Client: The site on LafD, from Vibrio, is a helical surface where hydrophobic side chains lie among charged ones. How should a minibinder handle that mixture?

The target is: MESSPKVTSALLKRLTTCIEQATEQQNWDALKQLDMTMGNILRSHPNCLTERALRPDIEQLKLVHRKAFCALKKAACELEKKLENMQSEQERAQAYQLAMTMEY

The starting design is: MKEEKYSIKVTEALFILIEILILLVKSKKPGSKKLLKLAKALWKKIKKFEDDEDEEEEEEIIKLAEKVEKEAKKELK

This is the structural model for those sequences.
């Protein structure tokens, strides 16, 4: 039930800076909140994407968001590798436990 | 414009995946086989998603992400 606050250059620049900082710090919680905020703004004000005065700010926001997306994909890849190693260790431990159970 | 669409929806699904992967690593407990299978399926779809994909593929990714989140809340509470 919120009124539609207008999108300003200052808002877009602040969002861009915060996204860049969260990405650099690998602060995924902050980045998630910023992504939600960006999504809400774009859903509420789709016309801001076509405003000439905001175009440079929109382009910079896109660039920084794309960098954030690439950083997130790298983080997911590293976490997946860690989970594969943990799963491998679990499988070896289960096999050892089974061998001990069968031996007695 | 295409990149914006891709980034918004797929990025949301990727956040869900990352949060769950972090929780799984921190838990060090192997009891999440169902959750791990769902998380790997979500990651596979995110990696496979192309800029040209239509809205149905994005919606499938979102629905799978919601399923992963629901399962994680059940298992990691």
């Amino acid at each position: 039930m919120e009124s539609s606050p207008k999108v300003t250059s200052a808002l877009l620049k602040r969002l861009t800076t915060c996204i860049e900082q969260a990405t650099e710090q690998q602060n995924w919680d902050a980045l998630k909140q910023l992504d939600m905020t960006m999504g809400n703004i774009l859903r509420s004000h789709p016309n801001c994407l076509t405003e000439r005065a905001l175009r440079p700010d929109i382009e910079q926001l896109k660039l920084v968001h794309r960098k954030a997306f690439c950083a997130l994909k790298k983080a997911a890849c590293e976490l997946e590798k860690k989970l594969e190693n943990m799963q491998s260790e679990q499988e070896r431990a289960q096999a050892y436990q089974l061998a001990m159970t069968m031996e007695y | 414009m295409k990149e914006e669409k891709y980034s918004i929806k797929v990025t949301e699904a990727l956040f869900i995946l990352i949060e769950i992967l972090i929780l799984l690593v921190k838990s060090k407990k192997p009891g999440s086989k169902k959750l791990l299978k769902l998380a790997k399926a979500l990651w596979k779809k995110i990696k496979k998603f192309e800029d040209d994909e239509d809205e149905e593929e994005e919606e499938e990714i979102i629905k799978l992400a919601e399923k992963v989140e629901k399962e994680a809340k059940k298992e990691l509470k």

Consultant: It has to cover nonpolar surface without stranding charges away from water. Every structure and change in binding discussed here is predicted, not measured.

Client: The first candidate is F15W/P30S. Phe15, on the binder's first helix, touches target Leu31, Lys32, Asp35 and Leu72, and Pro30, in its loop, touches target Gln90.

Consultant: Predicted binding is reduced, so the start remains the working design. Trp15 trades target Asp35 for Trp28, and Ser30 meets target Gln87. The larger ring may fit poorly, or the loop may miss proline's rigidity.

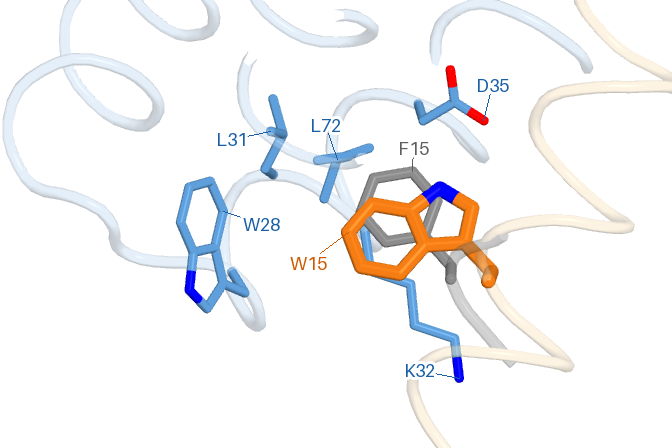
F15W, with the old side chain gray, the new one orange, and target Trp28, Leu31, Lys32, Asp35 and Leu72 blue. Throughout, dashed lines are the polar contacts of just the one model drawn; the text follows the consensus of the predictions, so the two can differ.

Client: What about L14W/I22W? These first-helix residues rest on target Phe69, Leu72 and Lys73, and on Leu79, respectively.

Consultant: It is expected to be a weaker binder. No reliable bound arrangement emerges, so crowding by the tryptophans is only a guess.

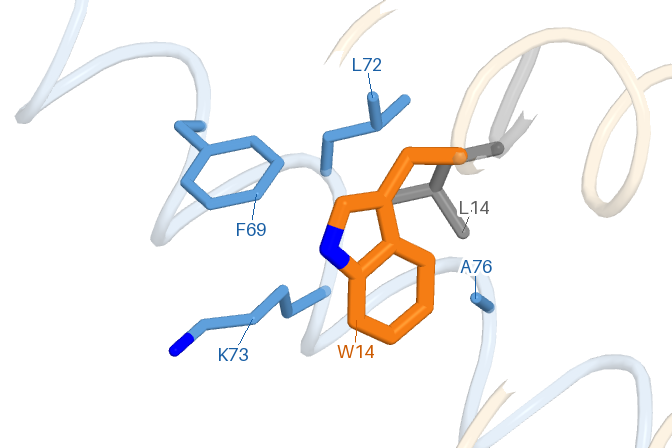
L14W with target Phe69, Leu72, Lys73 and Ala76.

Client: And K2S/V25I? Binder Lys2 has no lasting contact, while Val25, late in the first helix, meets target Lys82, Leu83 and Met86.

Consultant: Predicted binding is improved, and this becomes the working design. Ser2 stays unengaged, while Ile25 adds target Leu79. Its extra carbon plausibly fills hydrophobic space, though neither edit appears alone.

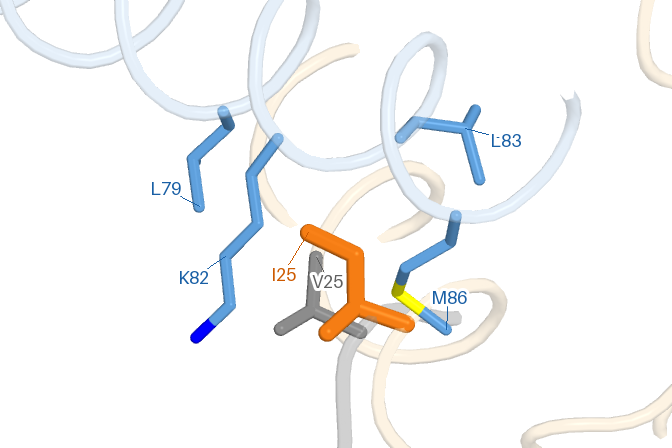
V25I with target Leu79, Lys82, Leu83 and Met86.

Client: Next is V10A/L17M/L21E/L36E. Val10 touches target Phe69, Leu17 grazes Ala76, Leu21 meets Leu79 and Glu80, and second-helix Leu36 meets Leu83.

Consultant: Predicted binding is much weaker. Ala10 keeps its partner, Met17 has none, and Glu36 only brushes target Gln87. Glu21 lies against target Leu79 and Leu83, close to Glu80, so charge burial and repulsion probably contribute.

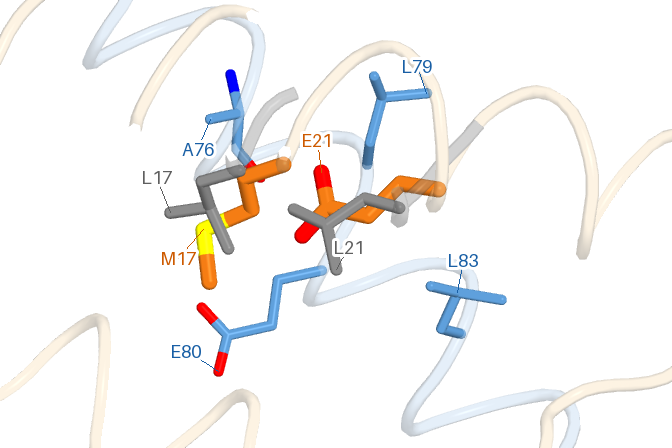
L21E and L17M with target Ala76, Leu79, Glu80 and Leu83.

Client: How does F15V/I22V/I46V/E50L fare? Phe15 covers the patch around target Leu31, and Ile22 touches Leu79. On the second helix, Ile46 grazes target Lys73, with which Glu50 forms a salt bridge.

Consultant: Predicted binding is greatly reduced, with no dependable placement to inspect. Shrinking hydrophobic side chains while removing a charge pair may leave too little holding the chains together.

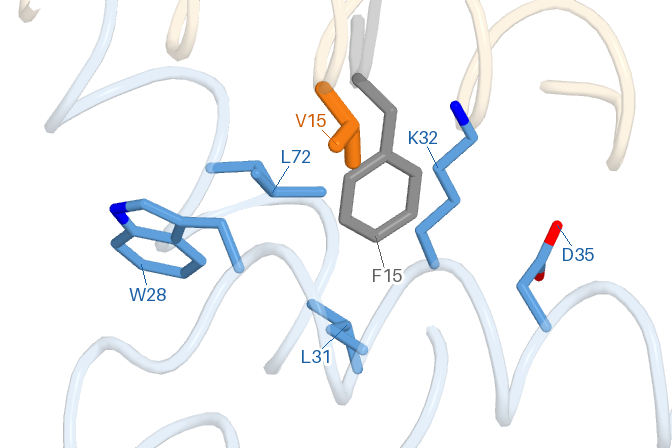
F15V with target Trp28, Leu31, Lys32 and Leu72.

Client: Consider E3K/E4D/L14K/E50A. Glu3 skims target Lys62 and Arg66, Glu4 touches Lys62, Leu14 sits on Phe69, Leu72 and Lys73, and Glu50 pairs with Lys73.

Consultant: This is expected to be a far weaker binder, and its position on the target is uncertain. A possible cause is that Lys14 brings positive charge to a hydrophobic spot beside target Lys73, just as that lysine loses its acidic partner.

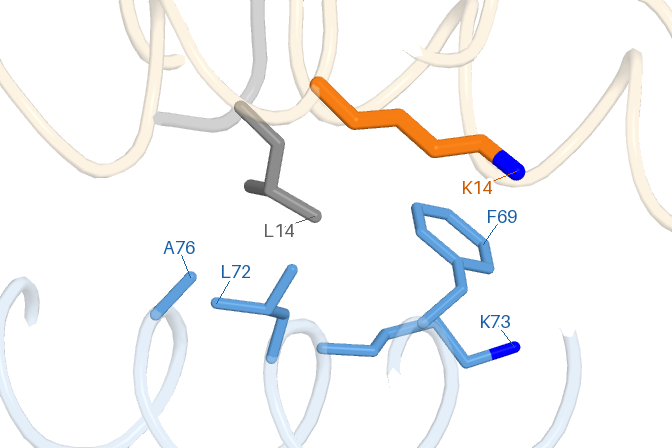
L14K with target Phe69, Leu72 and Lys73.

Client: What of V10I/E19Y? Val10 touches target Phe69. Glu19, midway along the first helix, forms a salt bridge with target Lys32 but also lies near Asp29.

Consultant: Predicted binding is weaker. Ile10 retains its contact, while Tyr19 merely grazes target Asp29. The lost salt bridge may be worth more than the relief from like-charge repulsion.

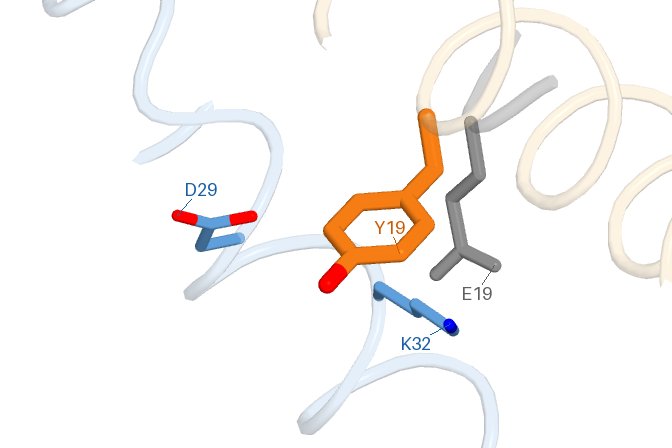
E19Y with target Asp29 and Lys32.

Client: Then F15W/E19R/I25V/L36R. Phe15 and Glu19 both meet target Lys32, while Ile25 and Leu36 share target Leu83.

Consultant: Predicted binding is sharply reduced, and there are no trustworthy contacts to explain it. Arg19 could repel target Lys32, and Arg36 puts charge where leucines met, but the other edits may also contribute.

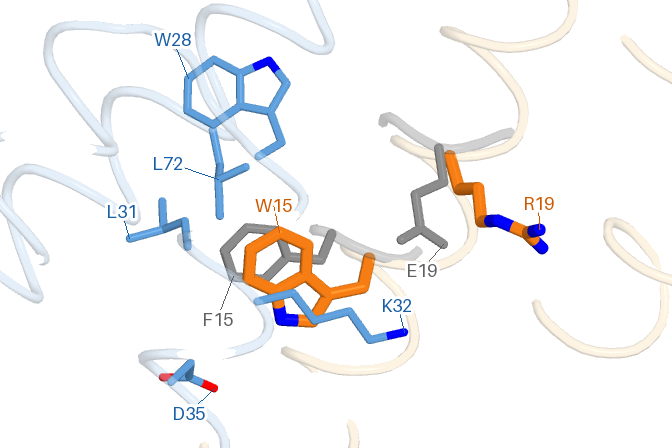
F15W and E19R with target Trp28, Leu31, Lys32 and Asp35.

Client: And F15I/K28G? Phe15 lies on target Leu31, Lys32, Asp35 and Leu72, and loop residue Lys28 has a backbone hydrogen bond with target Gln90.

Consultant: It is expected to be a stronger binder, so both edits join the working design. Ile15 keeps those partners except Asp35, which binder Thr11 now touches, and Gly28 brushes target Met86. Binder Tyr6 and Ile8 gain target Lys62 and Gly39, respectively. A compact side chain may let the helix settle closer, or glycine may relax the loop.

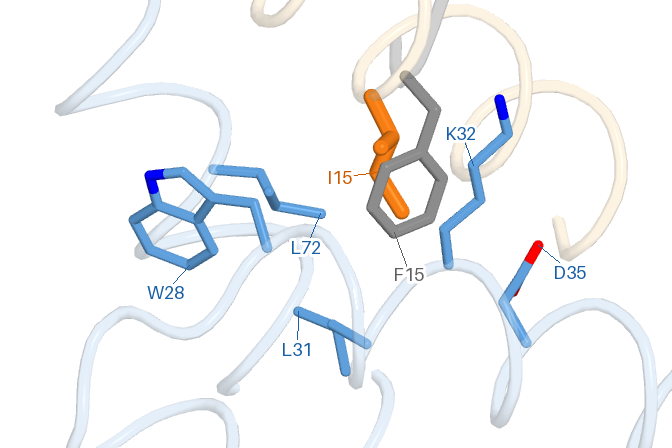
F15I with target Leu31, Lys32, Asp35 and Leu72.

Client: What happens with L24H/L36Q? These leucines, one from each binder helix, both contact target Leu83.

Consultant: Predicted binding is reduced. His24 only skims target Leu83 and Met86, and Gln36 hardly reaches Gln87. Polar side chains seem to make a poorer cover for this hydrophobic patch.

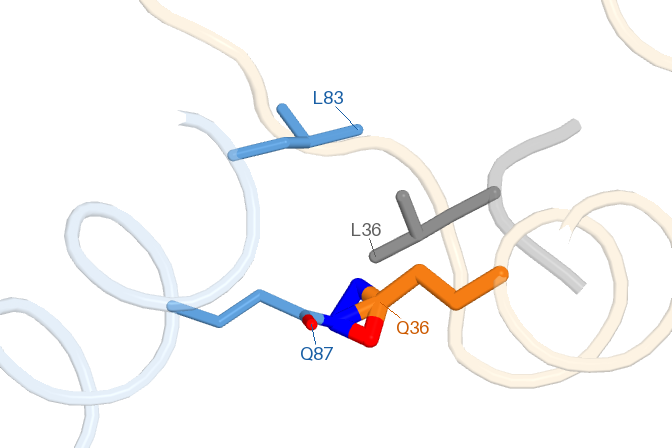
L36Q with target Leu83 and Gln87.

Client: Take I25F/E50M. Ile25 nestles among target Leu79, Lys82, Leu83 and Met86, and Glu50 pairs with Lys73.

Consultant: The result is weaker predicted binding. Phe25 loses target Leu79 and Met86, while Met50 touches Phe69 and Lys73 without a salt bridge. Either the flat ring's fit or the missing charge could be responsible.

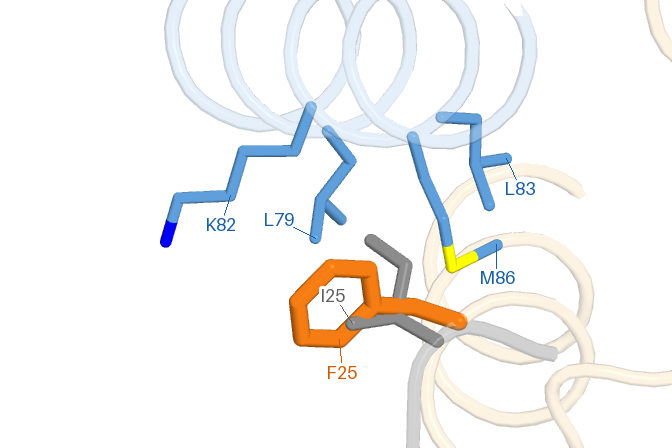
I25F with target Leu79, Lys82, Leu83 and Met86.

Client: How about I15M/I18M? Ile15 meets target Leu31, Lys32 and Leu72. Ile18, a helical turn away, meets target Trp28, Leu72, Ala76 and Leu79.

Consultant: Predicted binding is far weaker. The methionines keep those partners and add target Asp35 and Ala75, respectively, so their contacts do not explain the drop. Perhaps flexible methionine costs more to hold in place than branched isoleucine.

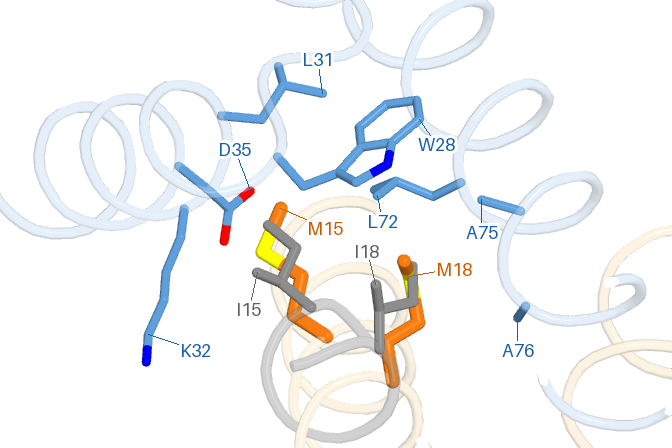
I18M and I15M with target Trp28, Leu31, Leu72 and Ala76.

Client: Next comes E3M/I8V. Glu3 now lacks a consistent partner, and first-helix Ile8 rests on target Asp35, Met38 and Gly39.

Consultant: Predicted binding is essentially unchanged, and the working design stands. Met3 grazes target Arg66, while Val8 keeps Met38 and Gly39, which suggests that a slightly smaller branched residue is tolerated there.

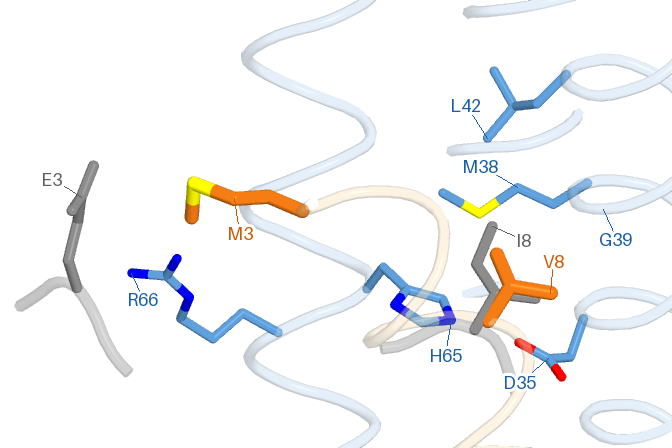
I8V and E3M with target Asp35, Met38, Gly39 and Arg66.

Client: And I18F/E19Q/L21E/E50N? Ile18's partners include target Leu72, Leu21 touches Leu79, and Glu19 and Glu50 pair with target Lys32 and Lys73.

Consultant: That is expected to be a much weaker binder. Phe18 loses target Leu72, and Glu21 again sits near Glu80. Gln19 hydrogen-bonds to target Asp29 and Asn50 touches Phe69, but both salt bridges disappear. Poorer packing and poorer charge matching probably add up.

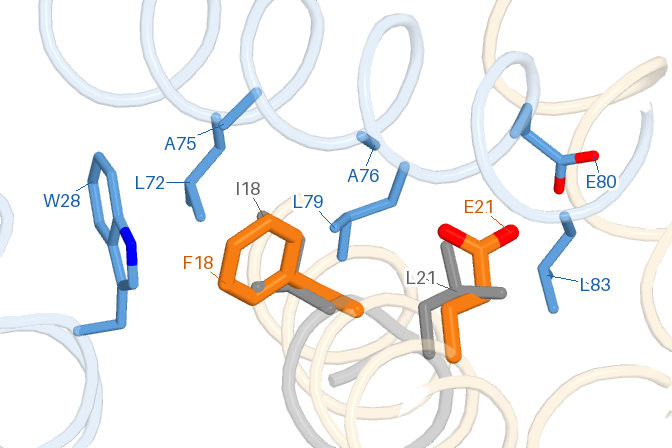
I18F and L21E with target Trp28, Leu72, Leu79 and Glu80.

Client: What does E3D/E4W/T11F/K40Y do? Glu3 is unengaged, Glu4 touches target Arg66, Thr11 meets Asp35, His65 and Phe69, and second-helix Lys40 grazes Glu84.

Consultant: Predicted binding stays about level, so the edits are not kept. Asp3 remains free, Trp4 spreads over a patch including target Met38, Leu42 and Leu49 and hydrogen-bonds to His65, Phe11 adds target Leu31, Ala68 and Leu72, and Tyr40 meets Glu80. The contacts leave it unclear why this wider coverage brings no gain.

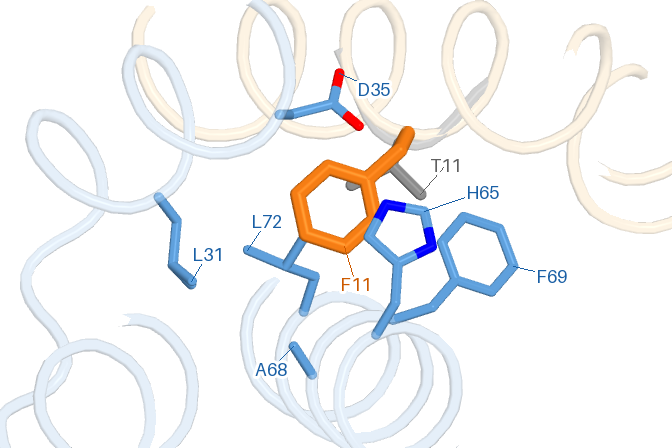
T11F with target Leu31, Asp35, His65 and Phe69.

Client: Consider E12D/L14T/I15M/K40R. Glu12 sits near target Asp35, Leu14 meets Phe69, Leu72 and Lys73, Ile15 meets Leu31, Lys32 and Leu72, and Lys40 skims Glu84.

Consultant: Predicted binding is greatly reduced. Asp12 still faces a like charge, Met15 adds target Asp35, and Thr14 retains only Leu72. Arg40 gains salt bridges with target Glu80 and Glu84, but lost packing at binder position 14, or methionine at 15, may outweigh them.

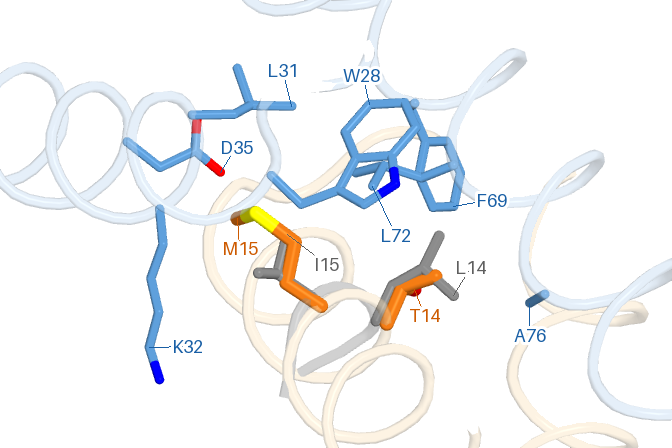
I15M and L14T with target Leu31, Lys32, Phe69 and Leu72.

Client: And E4L/P30L/W43L/E50D? Glu4 touches target Arg66, Pro30 touches Gln90, second-helix Trp43 lies on Lys73, Ala76 and Cys77, and Glu50 pairs with Lys73.

Consultant: Predicted binding is stronger, making this the working design. Leu4 reaches target Met38, Leu42 and Lys62, and Leu30 covers Leu83, Met86, Gln87 and Gln90. Leu43 keeps target Ala76 and Cys77, while Asp50 touches Phe69 and pairs with both Arg66 and Lys73. Hydrophobic cover at both ends and better charge pairing may each help, though no edit can be singled out.

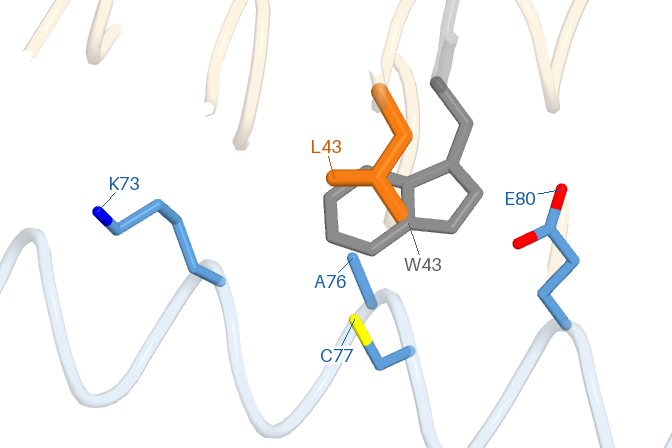
W43L with target Lys73, Ala76, Cys77 and Glu80.

Client: Which design comes out best overall?

Consultant: That last one, carrying K2S/E4L/F15I/V25I/K28G/P30L/W43L/E50D. It is expected to be a much stronger binder than the start, and its interface is modelled with confidence.

Its sequence is: MSELKYSIKVTEALIILIEILILLIKSGKLGSKKLLKLAKALLKKIKKFDDDEDEEEEEEIIKLAEKVEKEAKKELK

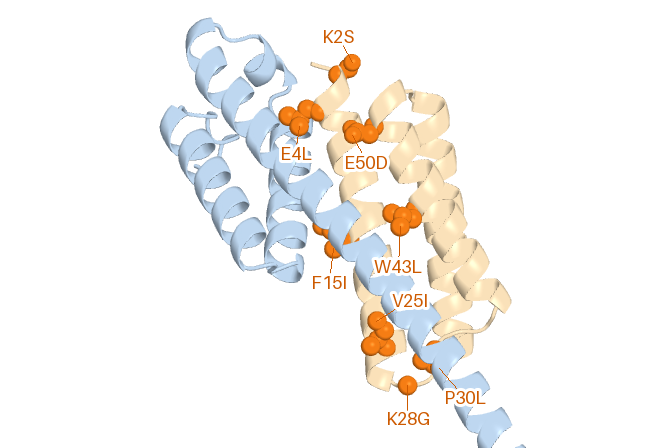
The final complex, with the target pale blue, the binder pale orange, and side chains that differ from the start as orange spheres.

Client: So what does this target want from a binder?

Consultant: The predictions favor a stripe of medium-sized, branched hydrophobic side chains along the first helix. Binder Leu14, Ile15 and Ile18 form its center around target Leu72. Leu4 and Ile8 cover target Met38 and Leu42, while Leu21, Ile22 and Ile25 gather on target Leu79. Binder Leu24, Leu30 and Leu36 complete the cover over target Leu83.

They also favor acids facing the target's bases, with Glu19 against target Lys32, and Asp50 against Arg66 and Lys73. Every candidate that removes either acid has weaker predicted binding.

Because the edits come in groups, what to avoid is inferred. The predictions lean against charged or polar residues at binder positions 14, 21, 24 and 36, aromatic rings at 14, 15, 18, 22 and 25, and methionine at 15 and 18. They appear to reward matching shape and charge more than simply touching more of the target.